# A minibinder for the methyltransferase RlmH

The target was the 23S rRNA (pseudouridine(1915)-N(3))-methyltransferase RlmH from Clostridiaceae, or possibly one domain of it.

Target sequence: MIKILIYEASHHKDPFTKRALAEYSKRLSRIASIRYKKLDNAPNGAIYFCSGGTPLTSPQLATRFAAQLQVGNELHLVLDSPKSDVSETIQLVSLPLTGGTESVLLLEQVYRTFKINHGEPYHK

Starting binder, 86 residues: GKSKLIKIMKKLKHQLEKIIEDGTEDSEKKLKKIIKSFNKLSKKVDFSDPEVGKAFEKLLVAAYKAIAKINNLEFDVLEPYRDDEQ

Structure prediction before any mutation:
């Protein structure tokens, strides 16, 4: 089972965002567990996302995730780190919403990348 | 009151839907202004009020779609907004 660790600033999340995160956790639960960590705990080898980063397509993002998963069974994903000068950062969104909304978009992309990497068509 | 808040949410939702339809780089500048307004508004929402909660949820879905489109992200699997079909 894959572990997905999401490092973010502590936010108060609205009920819709909480429901959306729970739904993606449920959809992924056969192949991955999702854990949320404080931003300060991010390891050096994590994949960093910021608004100034490099935009990637869903297939390009899937390749990047697969590369990290080849090293271990963990995916370490950092949202909106002030330390944006790590070797390379990826643009998930150019205009982040407050309230942890980026976590929802990240999990959507994780879900899509796992469908791409497993060869399944996109379904709801 | 809450009636004014709901009207603001509906206005922002309509603006976001126009960005989804337009999809140009001029839309990114418009989206920046709307996102600022959205972020201020989201801090004022009382989710214990079902009318306010529903209006915000519809607005949030439109914001996700507009942001995803401008960022070339596919975003079509999130079921918590199925009221969107009514």
């Amino acid at each position: 089972m894959i572990k997905i660790l999401i490092y973010e600033a502590s936010h108060h999340k609205d009920p819709f965002t909480k429901r959306a995160l729970a739904e993606y956790s449920k959809r992924l639960s056969r192949i991955a567990s999702i854990r949320y960590k404080k931003l300060d705990n991010a390891p050096n080898g994590a994949i960093y996302f910021c608004s100034g980063g490099t935009p990637l397509t869903s297939p390009q993002l899937a390749t990047r995730f697969a590369a990290q998963l080849q090293v271990g069974n963990e995916l370490h994903l950092v949202l909106d780190s002030p330390k944006s000068d790590v070797s390379e950062t990826i643009q998930l969104v150019s205009l982040p919403l407050t309230g942890g909304t980026e976590s929802v978009l990240l999990l959507e992309q994780v879900y899509r990348t796992f469908k791409i990497n497993h060869g399944e068509p996109y379904h709801k | 009151g809450k009636s004014k808040l709901i009207k603001i949410m509906k206005k922002l939702k309509h603006q976001l839907e126009k960005i989804i339809e337009d999809g140009t780089e001029d839309s990114e500048k418009k989206l920046k202004k709307i996102i600022k307004s959205f972020n201020k508004l989201s801090k004022k929402v009382d989710f214990s009020d079902p009318e306010v909660g529903k209006a915000f949820e519809k607005l949030l879905v439109a914001a996700y779609k507009a942001i995803a489109k401008i960022n070339n992200l596919e975003f079509d699997v999130l079921e918590p907004y199925r009221d969107d079909e009514q």

The target site included a stretch from His12 to Tyr24, a loop from Leu92 to Gly99, and a helix carrying Thr101, Val104, Leu105, Glu108 and Arg112. All structures and binding effects here are model predictions, and experiments might show something different. Replacements were always made in the binder, each variant being built on and compared with the best design so far.

## The binder's helices and connecting loops

The first variant was Ile70→Val + Glu74→Asp + Glu79→Asp. The starting design had no reliable placement on the target, so the old residues had no known partners. The variant scored about level with it. Shortening these side chains left the placement just as uncertain.

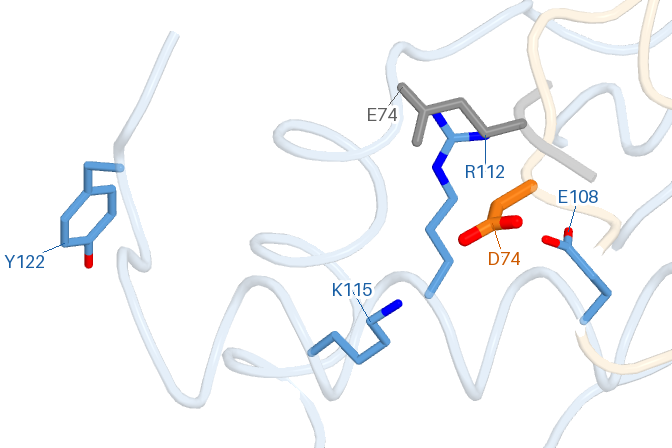
Binder Glu74→Asp with target Glu108, Arg112 and Lys115, the old side chain in gray, the new in orange and target residues in blue. Here and below, any dashes link polar atoms that lie close in one sampled model; a bond that most other predictions lack is treated as absent in the text.

Glu28→Ile + Leu73→Ile + Tyr81→Asn likewise began without defined contacts. It was neither a better nor a poorer predicted binder. No dependable complex emerged, so there was no interface to interpret.

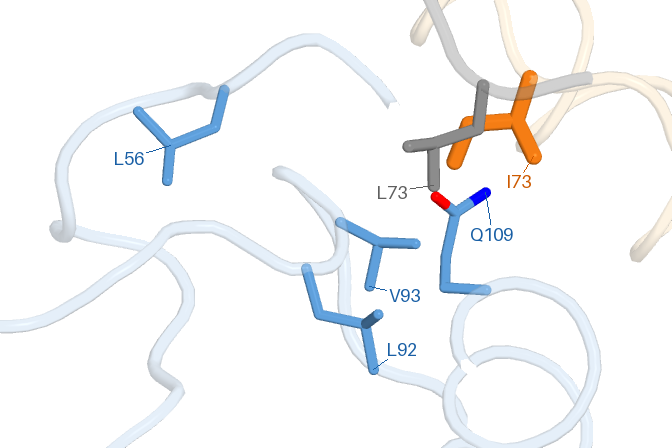
Binder Leu73→Ile with target Leu92, Val93 and Gln109.

Glu57→Gln + Val61→Ala + Tyr64→Glu altered the binder's third helix, again with no known partners. This variant scored below the start. Its position also remained unsettled, so contacts could not explain the drop.

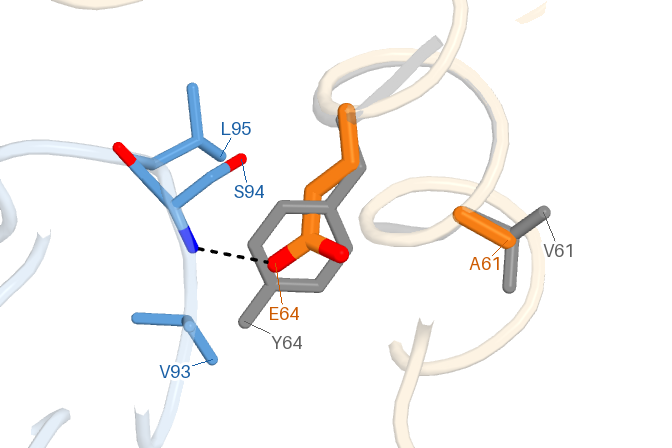
Binder Tyr64→Glu + Val61→Ala with target Val93, Ser94 and Leu95, the old binder overlaid on the new pose.

Glu28→Lys reversed a charge in the second helix, at a position with no assigned contacts. The result was a better predicted binder and became the best design so far. The complex now had a credible arrangement, yet Lys28 made no consistent contact with the target. An indirect effect, perhaps electrostatic, seemed likely.

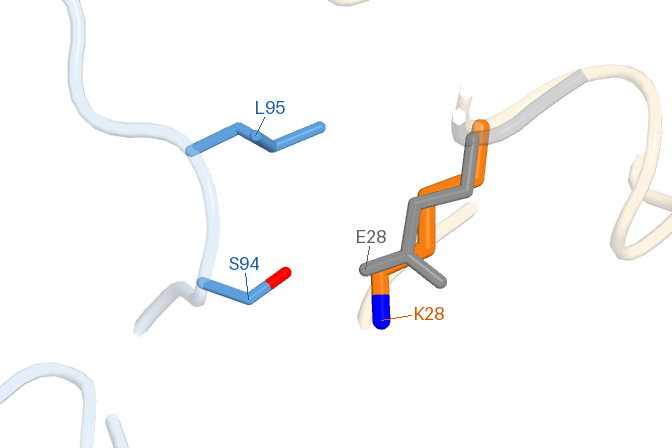
Binder Glu28→Lys with target Ser94 and Leu95.

## Around target Phe16 and Tyr24

In Phe47→Leu + Glu74→Met + Leu78→Ala, all the old residues had partners. Phe47 lay against target Asp14 and Pro15, and Leu78 against target Ala20, Glu23 and Tyr24. Glu74 touched target Ser58 and Arg112 and made backbone hydrogen bonds to target Ser58 and Gln109. The variant scored far below the best design so far and lost its defined placement. Shrinking two hydrophobic contact residues may have removed too much support, though Met74 could also have contributed.

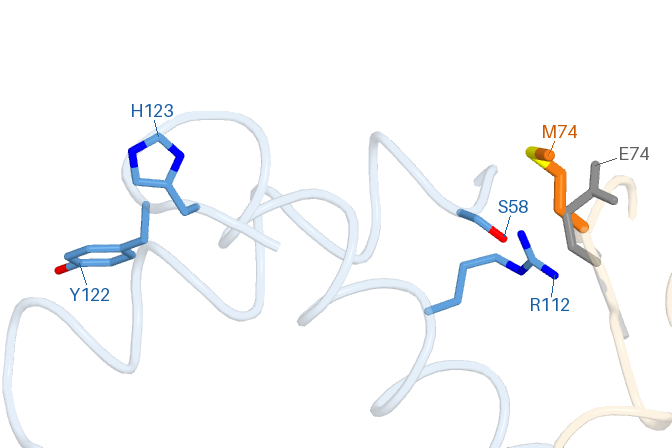
Binder Glu74→Met with target Ser58 and Arg112.

Next came Lys4→Glu + Glu57→Leu + Pro80→Leu. Of the old residues, only Glu57 steadily engaged the target, touching its Phe16 and forming a salt bridge with its Arg19. This was a far better predicted binder, and all three replacements were carried forward.

The binder shifted. Leu80 settled against target Ala20, Glu23 and Tyr24, Leu57 kept the Phe16 contact without the salt bridge, and Glu4 had no regular partner. Binder Phe47 and Phe56 also reached target Phe16, while binder Asn39 hydrogen-bonded to the backbone of target Thr98. Added hydrophobic packing and a fourth helix freed of proline were plausible causes, but could not be separated.

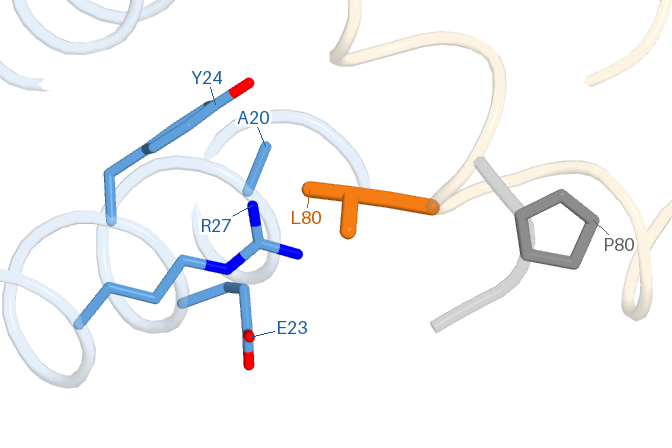
Binder Pro80→Leu with target Ala20, Glu23 and Tyr24.

In Leu41→Val + Leu60→Lys + Tyr81→Phe, the old Leu41 had no lasting contact, and Leu60 only grazed the region around target Phe16. Tyr81 rested on that residue and hydrogen-bonded to its backbone. The variant scored far lower. Lys60 gained a salt bridge to target Asp14 and a hydrogen bond to target Thr17, while Phe81 touched target Phe16 and Arg19 without the old bond. The new polar contacts may not have repaid the cost of putting a charge in a hydrophobic cluster.

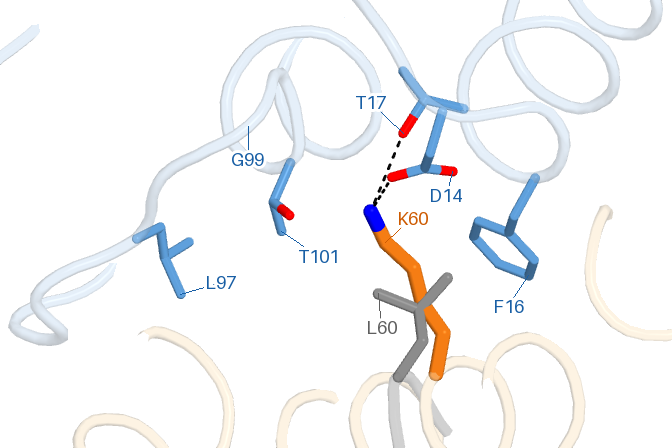
Binder Leu60→Lys with target Asp14, Phe16 and Thr17.

## The Thr101–Arg112 helix and its neighbours on the target

Phe38→Lys + Tyr64→Leu + Glu74→Arg replaced residues that had, respectively, touched target Leu97, covered target Thr101 and Leu105, and made a backbone hydrogen bond to target Arg112. It proved a much poorer predicted binder. In a shifted pose, Lys38 hardly reached the target, Leu64 met target Val104 and Leu105, and Arg74 sat close to target Arg112. Lost aromatic packing and repulsion between the arginines could both have mattered.

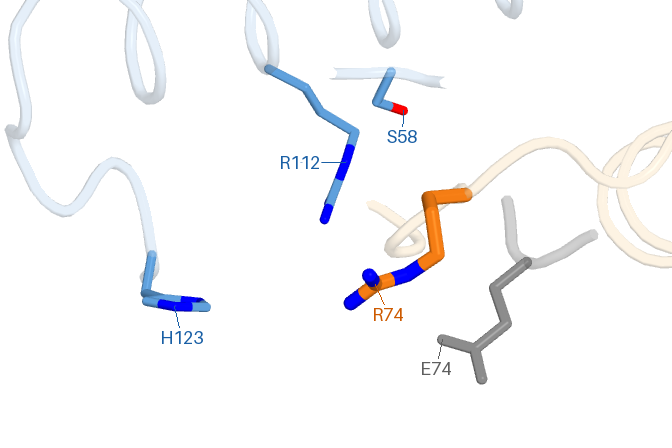
Binder Glu74→Arg with target Ser58, Arg112 and His123.

Before Asn39→Ser + Phe56→Trp + Tyr64→His, Asn39 hydrogen-bonded to target Thr98, Phe56 lay on target Asp14 and Phe16, and Tyr64 covered target Thr101 and Leu105. The variant fell far below the best design so far, and no trustworthy pose remained. Tryptophan may have crowded its site, or histidine may have been too small and polar for its patch.

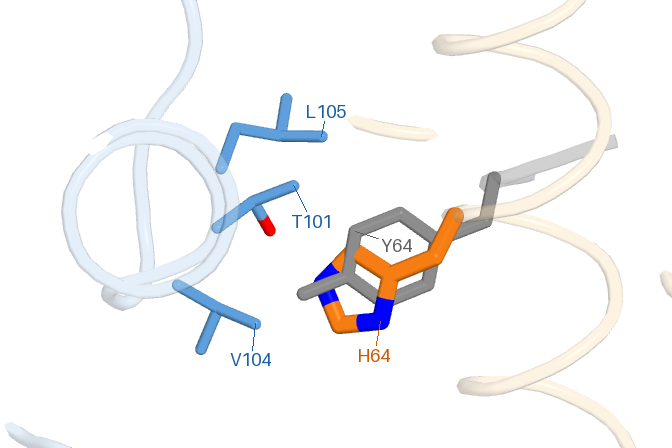
Binder Tyr64→His with target Thr101, Val104 and Leu105.

Phe38→Tyr + Leu73→Met + Asp84→Met followed. Phe38 had rested on target Leu97, Leu73 had brushed target Leu92 and Val93, and Asp84 had formed a salt bridge with target Arg19. This variant scored above the best design so far and took its place.

Tyr38 and Met73 made only glancing contacts, but Met84 lay against target Phe16 and Arg19. Binder Ser42 gained a hydrogen bond to target His12, binder Val77 reached target Tyr24, and binder Tyr81 lost its hydrogen bond but reached target Ala20. Extra packing may have outweighed an exposed salt bridge, though no replacement was tested alone.

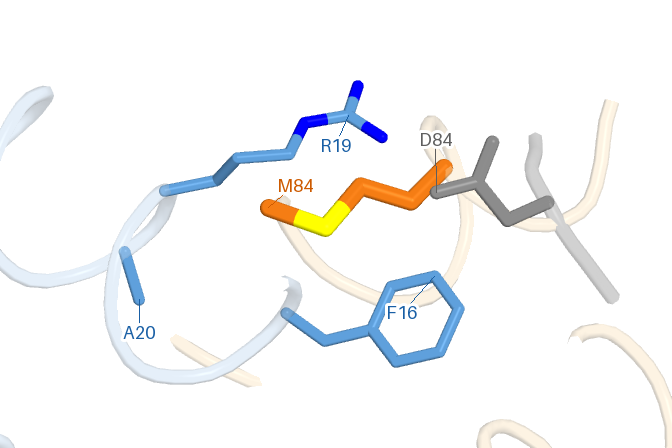
Binder Asp84→Met with target Phe16, Arg19 and Ala20.

Leu57→Phe + Tyr64→Arg + Met84→Glu involved two residues touching target Phe16, along with Tyr64, now spanning target Thr101, Val104 and Leu105. The outcome was a far poorer predicted binder. Phe57 kept its contact, but Glu84 scarcely met target Arg19. Arg64 hydrogen-bonded to target Thr17 and Thr101 while leaving Val104 and Leu105. Charged side chains were probably poor substitutes on these nonpolar surfaces.

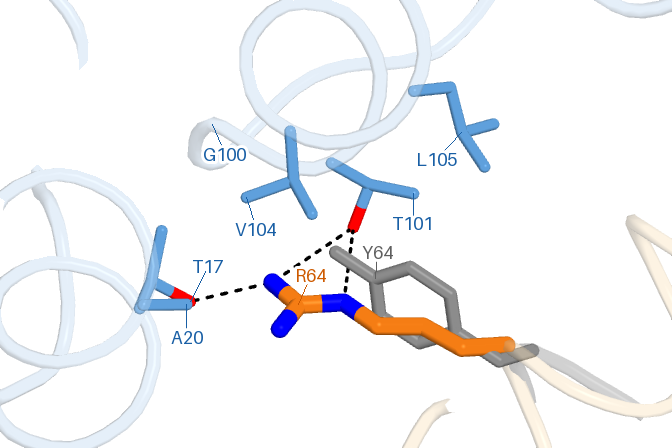
Binder Tyr64→Arg with target Thr17, Thr101, Val104 and Leu105.

In Gly53→Ile + Tyr64→Phe + Asp76→Gln, Gly53 had only skimmed target Phe16, and Tyr64 had covered its usual patch. Asp76 had a salt bridge to target Arg112 and a backbone hydrogen bond to target Glu108, whose like charge lay close by. The variant scored well below the best design so far. Phe64 retained the packing, and Gln76 only the backbone bond. Ile53 pressed on target Phe16 while binder Phe47 lost that contact, suggesting crowding as one cause.

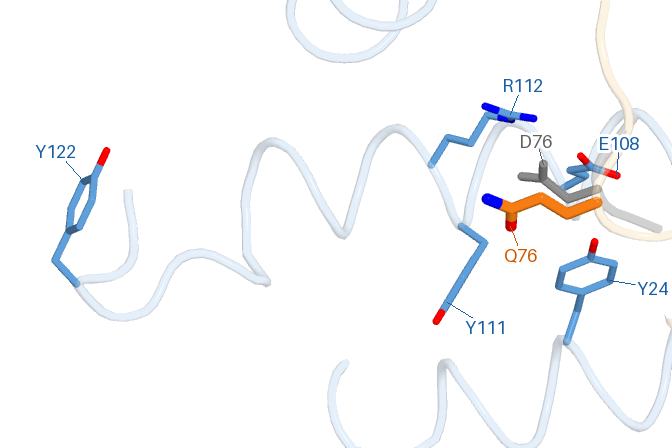
Binder Asp76→Gln with target Glu108, Tyr111 and Arg112.

## Target Ser94, Glu108 and their surroundings

Asn71→Gly removed a side chain that touched target Val93 and hydrogen-bonded to target Ser94, including its backbone. This was a poorer predicted binder. Gly71 made only faint contact, and binder Ile67 also left target Val93. Because the replacement stood alone, it showed that Asn71 contributed, probably by bracing the target loop, though glycine may also have loosened the binder's helix.

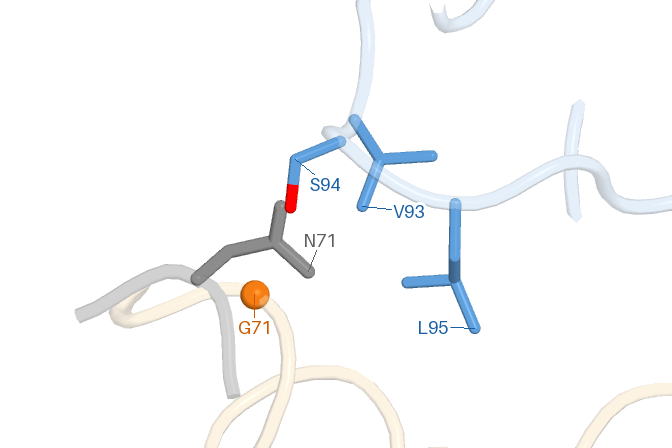
Binder Asn71→Gly with target Val93, Ser94 and Leu95.

Phe75→Met + Asp76→Tyr + Val77→Glu changed consecutive residues. Phe75 had lain on target Leu105, and Val77 on target Tyr24 and Val104, while both Asp76 and Val77 made backbone hydrogen bonds to target Glu108. The variant scored far lower. Met75 still reached Leu105, but Tyr76 and Glu77 were nearly disengaged and the backbone bonds were gone. An acid in place of valine, near target Glu108, plausibly dislodged the segment.

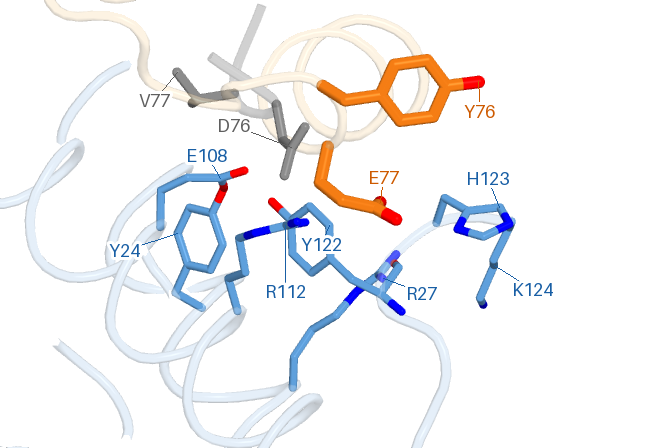
Binder Asp76→Tyr + Val77→Glu with target Tyr24, Glu108 and Arg112.

Asn71→Tyr + Asp76→Ala + Met84→Asn replaced the partners of target Ser94, of target Glu108 and Arg112, and of target Phe16 and Arg19, respectively. It scored below the best design so far. Tyr71 preserved the Ser94 hydrogen bonds, and Ala76 kept backbone bonding without the salt bridge. Asn84 no longer reached Phe16, one possible cause, alongside hydrogen bonds lost along the binder's second helix.

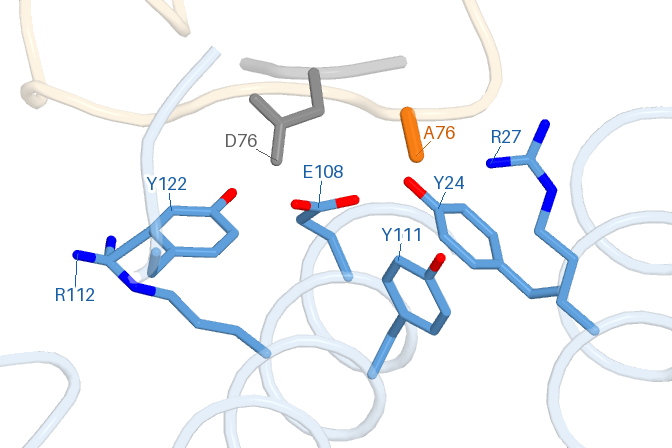
Binder Asp76→Ala with target Tyr24, Glu108 and Tyr111.

In Lys32→Tyr + Asn39→His + Asp76→His, the old residues had touched target Pro96, hydrogen-bonded to target Thr98, and engaged target Glu108 and Arg112, respectively. Predicted binding was essentially unchanged, so the variant was not adopted. Tyr32 stayed on Pro96, His39 lay against target His12 and Gly99, and His76 kept the backbone bond to Glu108. The Thr98 bonds and Arg112 salt bridge appeared replaceable.

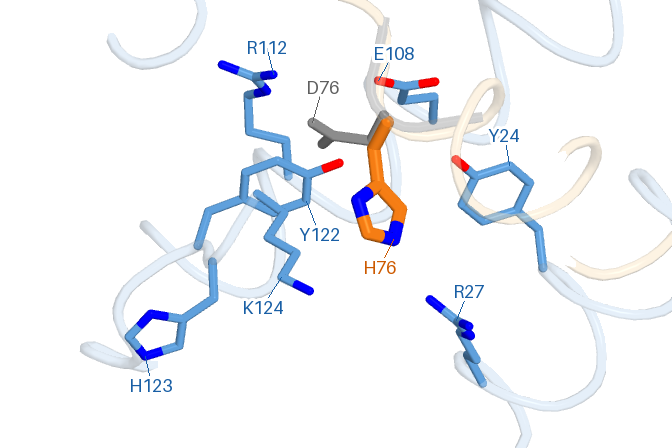
Binder Asp76→His with target Tyr24, Glu108 and Arg112.

## Target Leu105 and the flanking surfaces

With Leu31→Tyr + Leu60→Ile + Phe75→Met, the old Leu31 had touched target Leu95, Leu60 had grazed target Phe16 and its neighbours, and Phe75 had covered target Leu105. A much poorer predicted binder resulted. The new residues all packed on those same partners, so their contacts did not explain the loss. Altered shapes may have disturbed the wider fit, since binder Val77 left target Tyr24 and binder Asn39 and Ser42 lost hydrogen bonds.

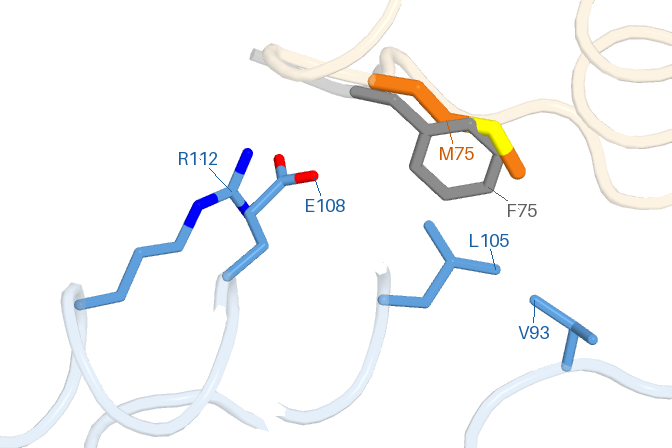
Binder Phe75→Met with target Val93, Leu105 and Glu108.

Gly53→Thr + Phe75→Leu + Tyr81→Ala involved the glycine beside target Phe16, the ring on target Leu105, and the ring on target Phe16 and Ala20. It scored far below the best design so far. Thr53 met target Pro15, Leu75 touched target Leu105 and Glu108, and Ala81 kept only Phe16. As with Ile53, binder Phe47 lost target Phe16, and binder Ser42 and Lys43 lost target His12. Branching at position 53 and the missing rings were both plausible causes.

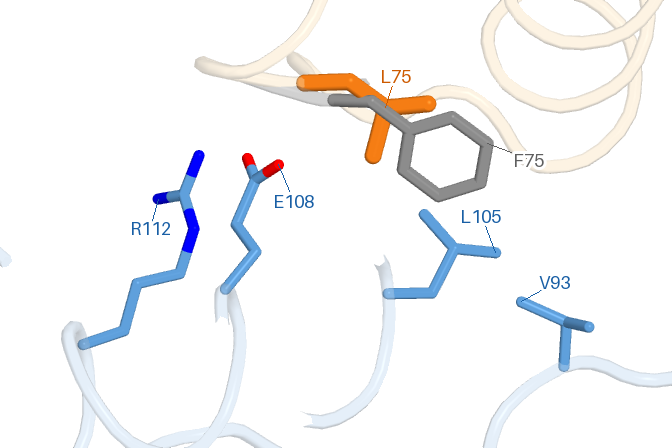
Binder Phe75→Leu with target Leu105, Glu108 and Arg112.

Asn39→Ser + Gly53→Ala + Asp76→Leu revisited the hydrogen bonds to target Thr98, the light touch on target Phe16 and the salt bridge to target Arg112. It scored on a par with the best design so far, which stayed in place. Ser39 made little contact, while Ala53 fitted against Phe16. Leu76 kept the backbone bond and lay on target Glu108, Tyr111 and Arg112. New packing may have offset the lost polar contacts.

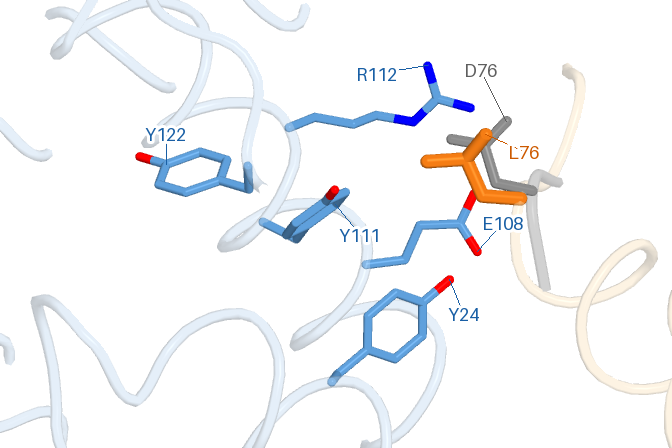
Binder Asp76→Leu with target Glu108, Tyr111 and Arg112.

## What this target wants from a binder

The best design overall carried Lys4→Glu + Glu28→Lys + Phe38→Tyr + Glu57→Leu + Leu73→Met + Pro80→Leu + Asp84→Met. It was a far better predicted binder than the start, with a confidently modelled interface.

Final sequence: GKSELIKIMKKLKHQLEKIIEDGTEDSKKKLKKIIKSYNKLSKKVDFSDPEVGKAFLKLLVAAYKAIAKINNMEFDVLELYRDMEQ

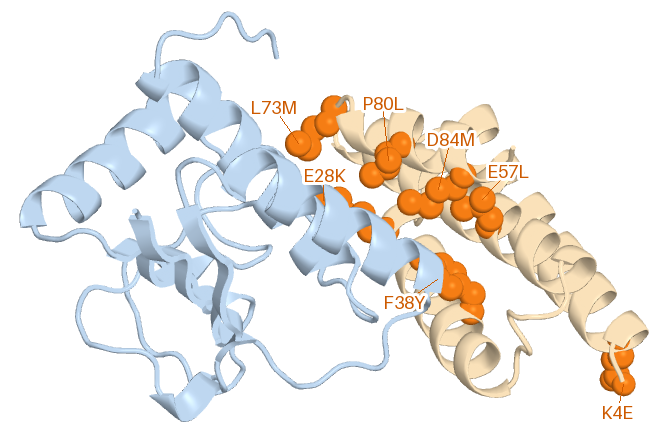
The final complex, with the target pale blue, the binder pale orange and side chains that differ from the start as orange spheres.

The predictions favored a hydrophobic cluster around target Phe16, supplied by binder Phe47, Phe56, Leu57, Tyr81 and Met84, with glycine or alanine at binder position 53. Binder Val77 and Leu80 extended the packing to target Tyr24 and Glu23. Over target Val104 and Leu105, the predictions favored binder Tyr64 and Phe75. Every variant replacing either scored lower, although always with other replacements present.

Along the target loop, they favored binder Asn71 hydrogen-bonding to Ser94, with binder Leu31 and Ile67 covering nonpolar neighbours. Binder Lys28 also bonded to target Ser94 in the final model. At target Glu108, backbone hydrogen bonds from binder positions 76 and 77 seemed more important than the side chain at 76. That position and binder position 39 both tolerated some alternatives.

The patterns to avoid, mostly inferred from combined replacements, were charges at binder positions 60, 64 and 77, short polar or acidic side chains at 84, branched ones at 53, glycine at 71, and a positive charge facing target Arg112. Above all, the predictions favored preserving hydrophobic packing over trading it for new polar contacts.